The target was the GrpE protein homolog.

Target sequence: MRQRLMKTLEERAKQGQANFVMTLLPVLDNLNLAVKASETDSSFEHLLVGVKGTARSFEQALMNVGVEPIAAIGADFNPEFHEAVEMVETDAENDGKIVGEFARGYKFGERLLRPARVQVGKGKVQTAGE

Starting minibinder: SEATRRRIIRLLASTLEQVLAALIQVNADAPLFGELYNALLELVELLKVGSPEEKREVQRILEAAEREARRRGQPAAERGIREVIRRFQ

Backbone model:
Amino acid sequence: MRQRLMKTLEERAKQGQANFVMTLLPVLDNLNLAVKASETDSSFEHLLVGVKGTARSFEQALMNVGVEPIAAIGADFNPEFHEAVEMVETDAENDGKIVGEFARGYKFGERLLRPARVQVGKGKVQTAGE
Amino acid sequence: SEATRRRIIRLLASTLEQVLAALIQVNADAPLFGELYNALLELVELLKVGSPEEKREVQRILEAAEREARRRGQPAAERGIREVIRRFQ
Repeated sequence: MRQRLMKTLEERAKQGQANFVMTLLPVLDNLNLAVKASETDSSFEHLLVGVKGTARSFEQALMNVGVEPIAAIGADFNPEFHEAVEMVETDAENDGKIVGEFARGYKFGERLLRPARVQVGKGKVQTAGE
Repeated sequence: SEATRRRIIRLLASTLEQVLAALIQVNADAPLFGELYNALLELVELLKVGSPEEKREVQRILEAAEREARRRGQPAAERGIREVIRRFQ
């Protein structure tokens, strides 16, 4: 009885941690937008270095508390972790593979915080019946 | 361009507000508290390149957050924000 209560309380604490961490993903998104803006002109070189460092440090901070980025470009599409927002024609080698990333996804332990929003290749060679 | 520079500063200031709000909410004993505090220090350092008007806005954001931490009875956040204000000046 008491051990089951303790396990339930631990699971609720993990759920609360995941919910709070999810509210921090917009922070990382804003930092990445600032990185992109800084890359438009070489006159922002010092600012770009600083903002990139901050974005990397913040992502690492989330990883230190259990957040993991979802592998995207080069990986096989997996609807459990990825949301396909676009399909593009590719060679057979990239059929079913992620060829672009519109928004990075994250998970917290086994829990999906948000899927990666991706562009998936659709190969145009060879029927499966061969 | 100057428009792009102002956009970058606005994004960083908005990010600062979000990190401050999170710092006030998180348990001071949680590892995430220290990580948010470090992000805060990095953000204010970046924001030092802002115009005098932009820096006055950052100062207002920091001071509002300090008042909110005090209002909520969050002494670790209040002390941390006060130190950030000192470093920004």

All structures and effects described here come from prediction rather than measurement, and may not reflect real binding.

Step 1 was L11S+A30M+E42D, and the model said it greatly weakened the interface. The variant could not be placed reliably. Binder L11 had covered target L33 and A34, E42 had hydrogen-bonded to target T54, and loop residue A30 had no regular partner. Which replacement mattered was unclear.

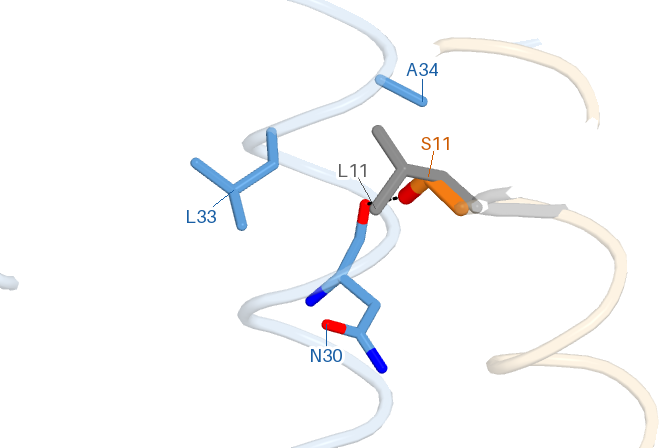
L11S near target N30, L33 and A34, with the old side chain gray, the new one orange and target residues blue. Only one of the repeated predictions is pictured each time, with dashes for its possible hydrogen bonds; the description keeps to bonds found in a majority of the models.

In step 2, I read I8M+A22Y+L46W as a large predicted loss for binding. No dependable complex emerged. Binder I8 had nestled among target A37, S38, F44 and L47, while L46 lay against target G50 and V51. Glycine lets a helix approach closely, so tryptophan may have lacked room.

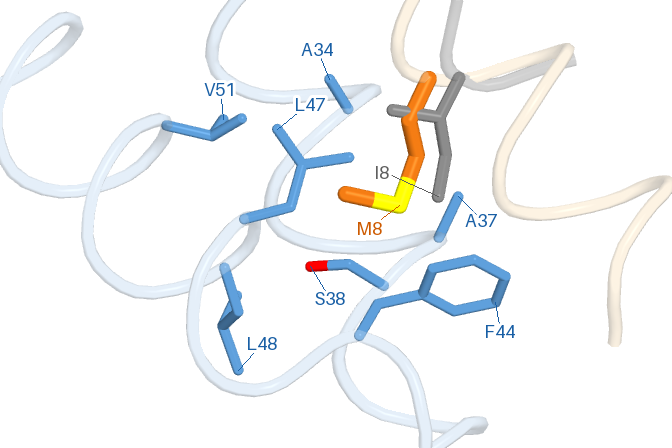
I8M among target A37, S38, F44 and L47.

Step 3, R7F+T15I+L36G, made for a much worse predicted binder. Its placement was uncertain. Binder T15 had touched target L31, and L36 target F58. Glycine at 36 removed a hydrophobic side chain and may also have destabilized helix 2.

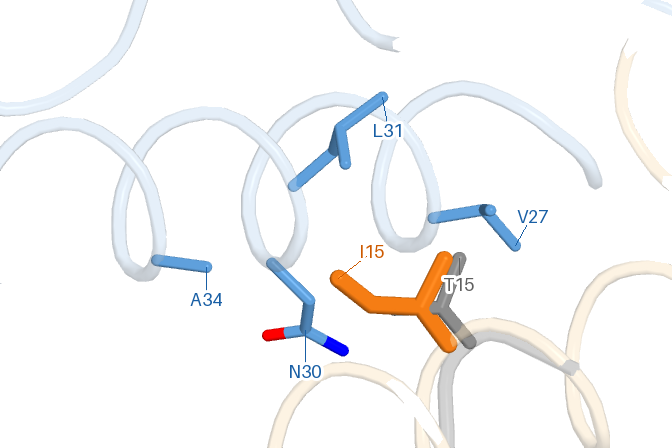
T15I near target V27, N30 and L31.

The modeling suggested that L11A+A30D+E35P, step 4, loosened binding. Again the docking was unreliable. Alanine shortened the side chain facing target L33 and A34, and proline could not reproduce binder E35's hydrogen bond to target N64, though neither change was tested alone.

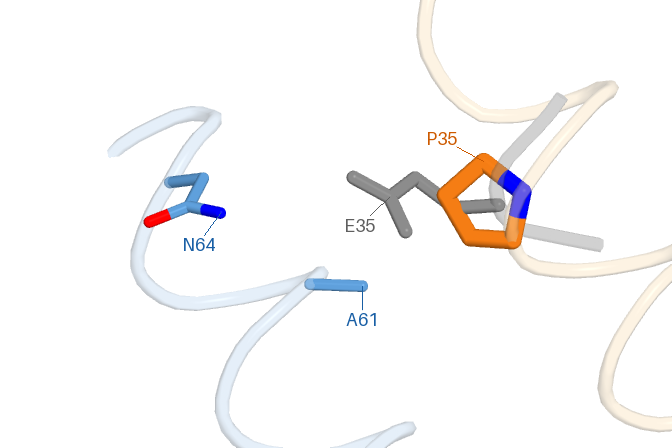
E35P beside target A61 and N64.

Engineered into the starting design in step 5, T15I+E35D+L46N sharply reduced predicted binding. With no trustworthy complex, I could only infer that polar asparagine was a poor substitute for leucine against target G50 and V51, or that isoleucine crowded target L31.

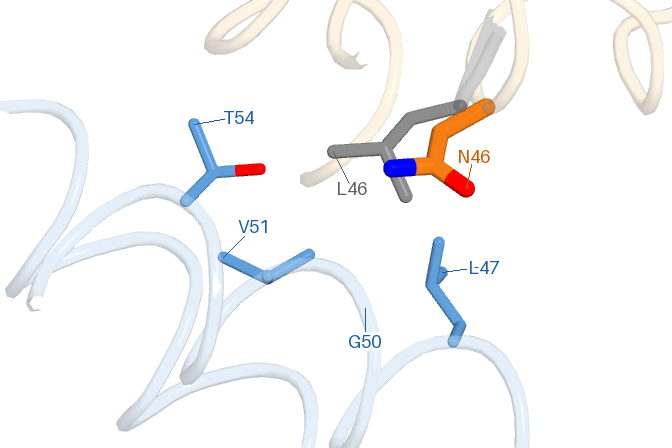
L46N laid onto the earlier design's pose, near target L47, G50 and V51.

For step 6, the model said R7E+L11I+E35P left the interface about as strong. Binder I11 kept target L33 and A34 and added N30, while E7 lost arginine's marginal contacts. P35 still met target A61 without the N64 hydrogen bond, suggesting that bond was dispensable. The starting design remained the incumbent.

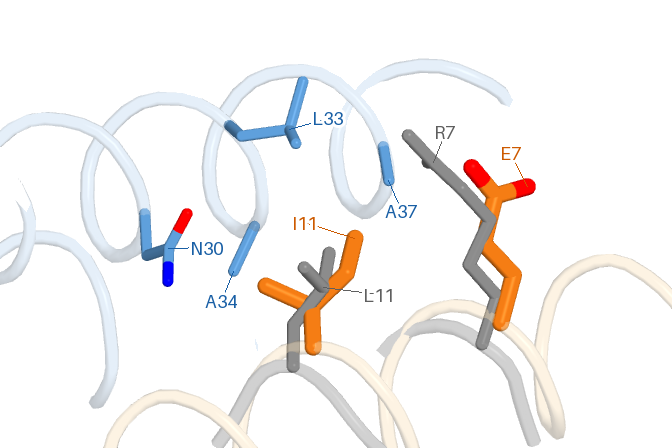
L11I and R7E near target N30, L33, A34 and A37.

As I saw it, step 7's R5K+E42I+L46H was a major loss for predicted binding. No clear binding mode survived. Binder R5 had rested on target F44, isoleucine at 42 could not hydrogen-bond to target T54, and histidine brought polarity to the nonpolar site of binder L46.

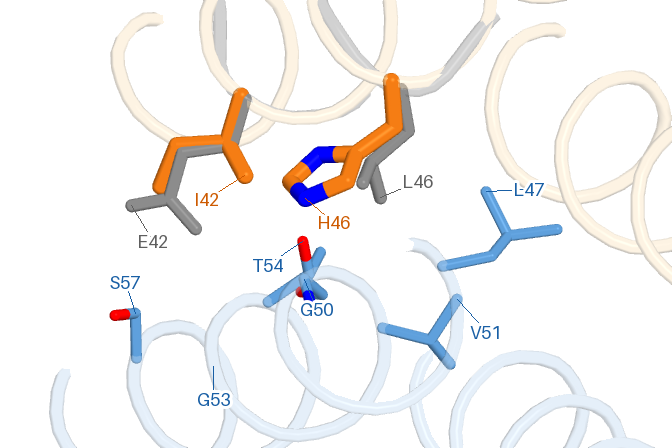
L46H and E42I near target G50, V51 and T54.

Step 8, I8V+L11F+T15Q, gave a far poorer binder in the prediction. The model could not settle on a complex. Three successive turns of helix 1 changed: valine may have underfilled the site by target F44 and L47, while the larger residues may have crowded target A34 and L31.

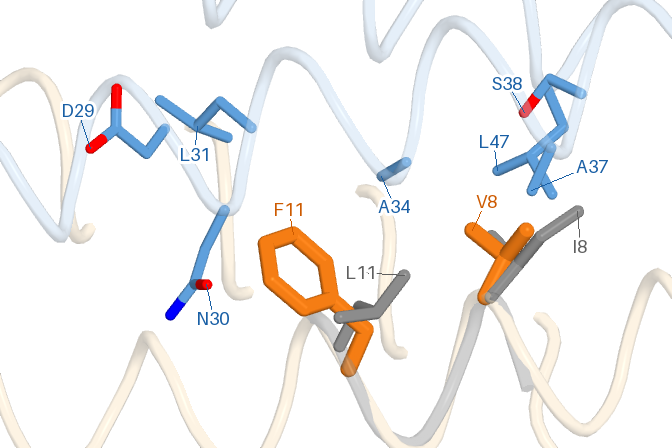
I8V and L11F laid onto the earlier design's pose, near target N30, A34, A37 and L47.

In step 9, the modeled complex suggested that R7E+T15A+V26A tightened binding, and it became the incumbent. Binder A15 and A26 kept their respective contacts with target L31 and F20, E7 had no consistent partner, and L12 newly reached target A34. Smaller side chains perhaps let helix 1 sit closer.

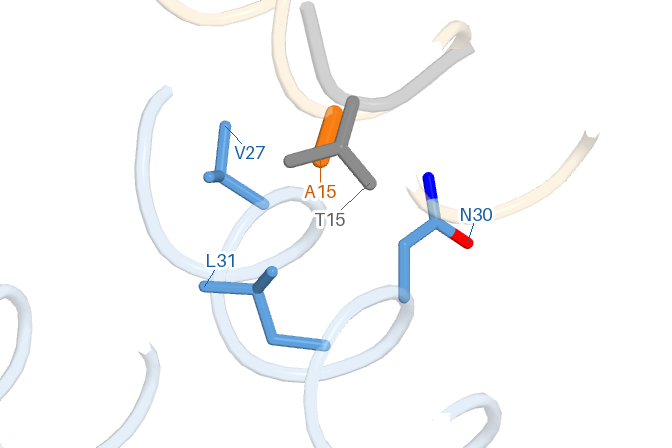
T15A beside target V27, N30 and L31.

Built into that incumbent in step 10, A15L+L23R+L32I substantially loosened modeled binding. Binder L15 traded target L31 for L24, V27, L28 and F58, I32 added target L62, and R23 made no lasting contact. Meanwhile binder T4 lost target F44, and I8 lost target A37 and S38. Bulk at 15 may have levered the start of helix 1 away.

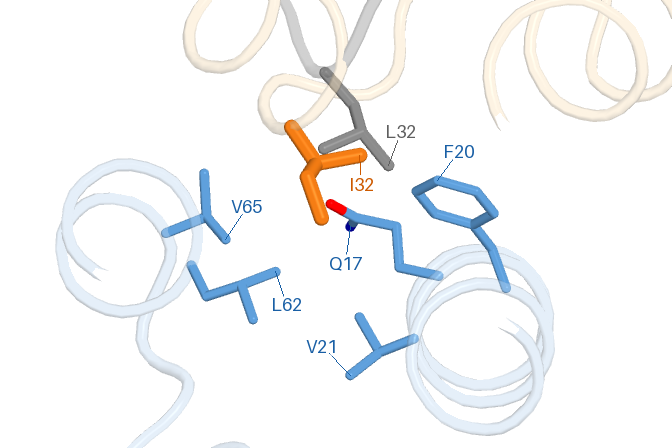
L32I near target F20, L62 and V65.

The model said step 11, L11M+A15L+Q18V, severely weakened the interface. It found no convincing arrangement. Leucine again enlarged position 15, and valine removed the group through which binder Q18 had hydrogen-bonded to target N30. Either could have contributed.

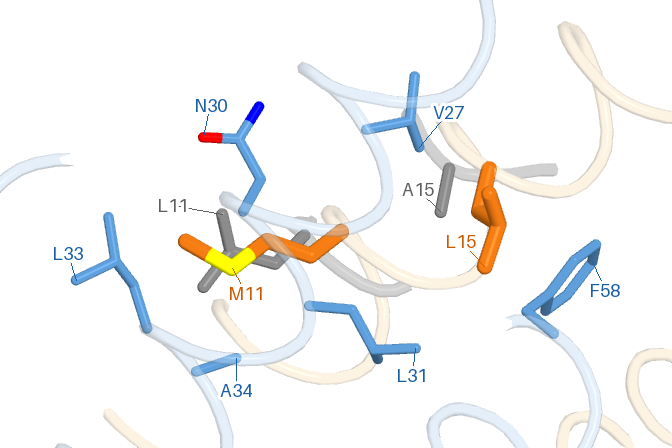
A15L and L11M near target V27, L31, L33 and A34.

I took step 12, I8F+L11N+S14Y, as a non-event for predicted binding, and it was not kept. Binder F8 gained target A34 and V51 but lost A37, while L12 lost target V51. N11 retained leucine's partners despite its polarity, and Y14 leaned on target N30 where serine had hydrogen-bonded. Gains and losses apparently balanced.

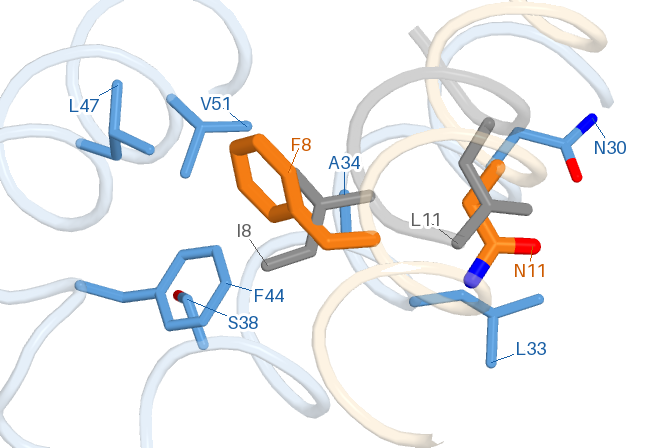
I8F and L11N near target L33, A34, F44, L47 and V51.

Step 13 repeated L11S+A30M+E42D, which this time made for a better predicted binder and was carried forward. Binder M30 reached target F20, plausibly a useful pairing of flexible methionine and an aromatic ring. S11 kept only target A34, D42 kept target T54, and hydrogen bonds to target S57 and N30 (from binder S14) disappeared. The only difference from step 1 was the R7E+T15A+V26A background, so the effect depended on context.

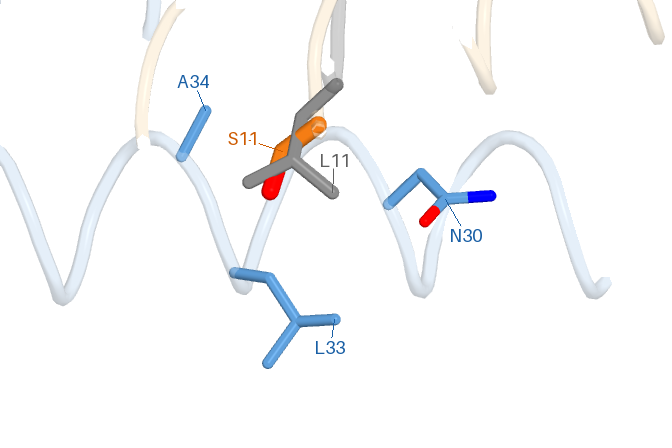
L11S near target N30, L33 and A34.

Modeling of step 14, S1A+L36T+A39H, pointed to much looser binding than the incumbent's. The binder's position became uncertain. Its L36 had bridged target F20 and F58, with A39 also against F58. Smaller, polar threonine and bulky histidine probably suited that aromatic patch poorly.

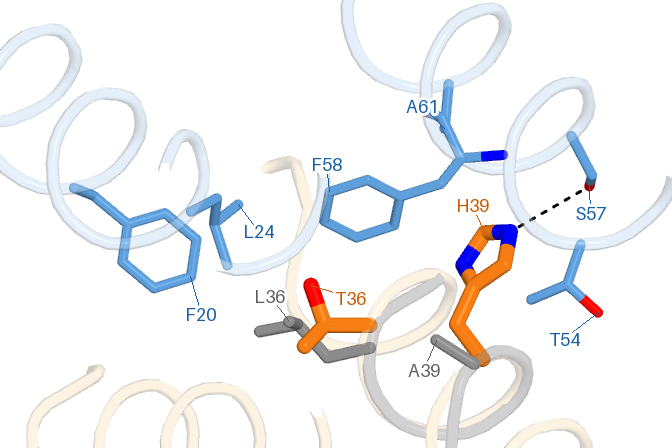
A39H and L36T near target F20, T54 and F58.

Introduced in step 15, A15T+D42A+L46V greatly reduced expected binding. No credible complex remained. Threonine restored bulk beside target L31, alanine removed the polar group facing target T54, and valine shortened the reach toward target G50 and V51. Their effects could not be separated.

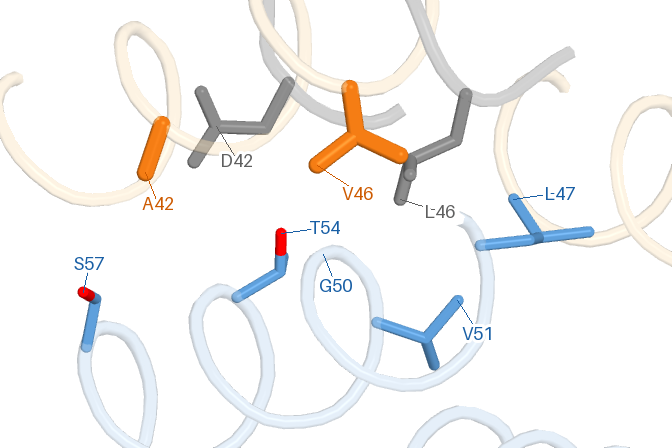
L46V and D42A near target G50, V51 and T54.

In step 16, the model said S14T+E35P+V49I strengthened the interface, giving a new incumbent. Binder T14 and I49, each a carbon larger, turned glancing contacts with target N30 and L47, respectively, into firm ones, and P35 stayed on target A61. Binder D42 gained a hydrogen bond to target T54 and L32 reached target F20, although L12 lost target V51 and A15 lost target L31. The modest extra filling may have outweighed those losses.

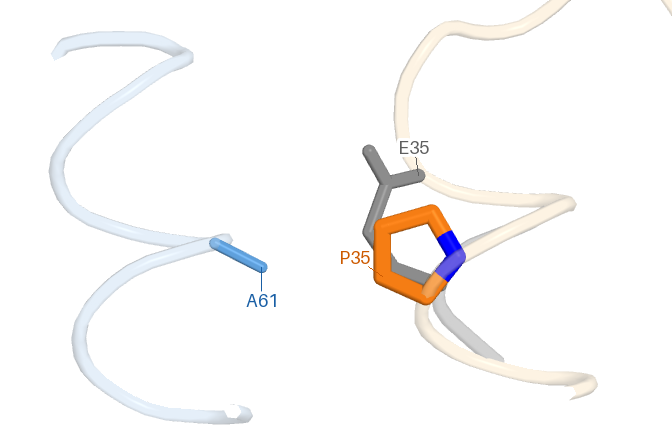
E35P beside target A61.

To my eye, S11I+T14S+A26V in step 17 was a heavy loss for predicted binding. Binder I11 added target N30 and L33, and V26 engaged target F20, but S14 only grazed target N30. Binder M30 lost target F20, E7 lost target A37, and Q18 lost its hydrogen bond to the backbone of target V27. The larger residues may have displaced useful neighbors.

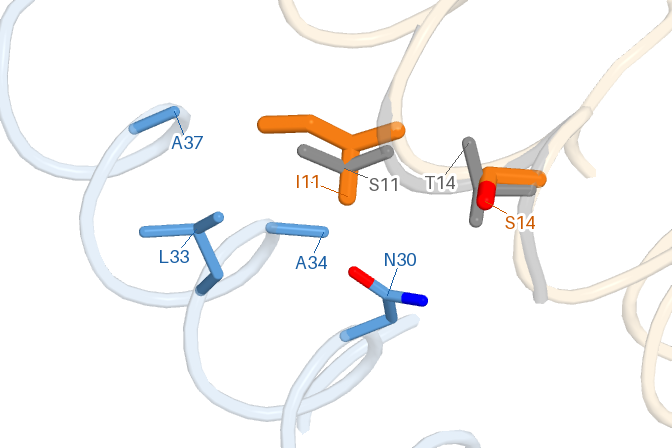
S11I and T14S near target N30, L33, A34 and A37.

The best design came from step 16 and was predicted to bind far better than the start. It carried R7E+L11S+S14T+T15A+V26A+A30M+E35P+E42D+V49I.

Final sequence: SEATRREIIRSLATALEQVLAALIQANADMPLFGPLYNALLDLVELLKIGSPEEKREVQRILEAAEREARRRGQPAAERGIREVIRRFQ

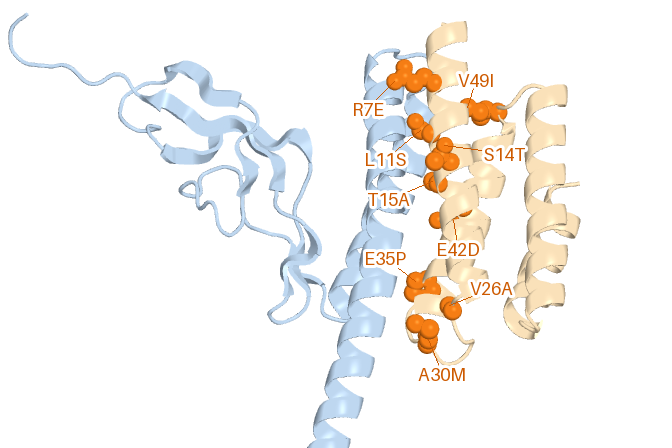
The final complex, with the target pale blue, the binder pale orange and side chains differing from the start as orange spheres.

The predictions favored two closely fitting helices over a largely hydrophobic target face, although every lesson came from grouped replacements. On binder helix 1, they favored a sizeable hydrophobe at 8 for target F44 and L47, alanine at 15, threonine at 14 against target N30, and Q18 hydrogen-bonding to target N30 and the V27 backbone. Position 11 depended on its surroundings, ending as serine. In the loop, the preferred pairing was small A26 with M30 reaching target F20.

On binder helix 2, the predictions favored L32 and L36 over the target's F20, F58 and L62 patch, small A39 beside target F58, and a hydrogen-bonding acid at 42 for target T54. Leucine at 46 and isoleucine at 49 covered the target's L47 to V51 stretch, and proline was acceptable at 35. The changes to avoid were enlarging 15, shrinking 36 and replacing L46, since every variant that included one of them had much weaker predicted binding.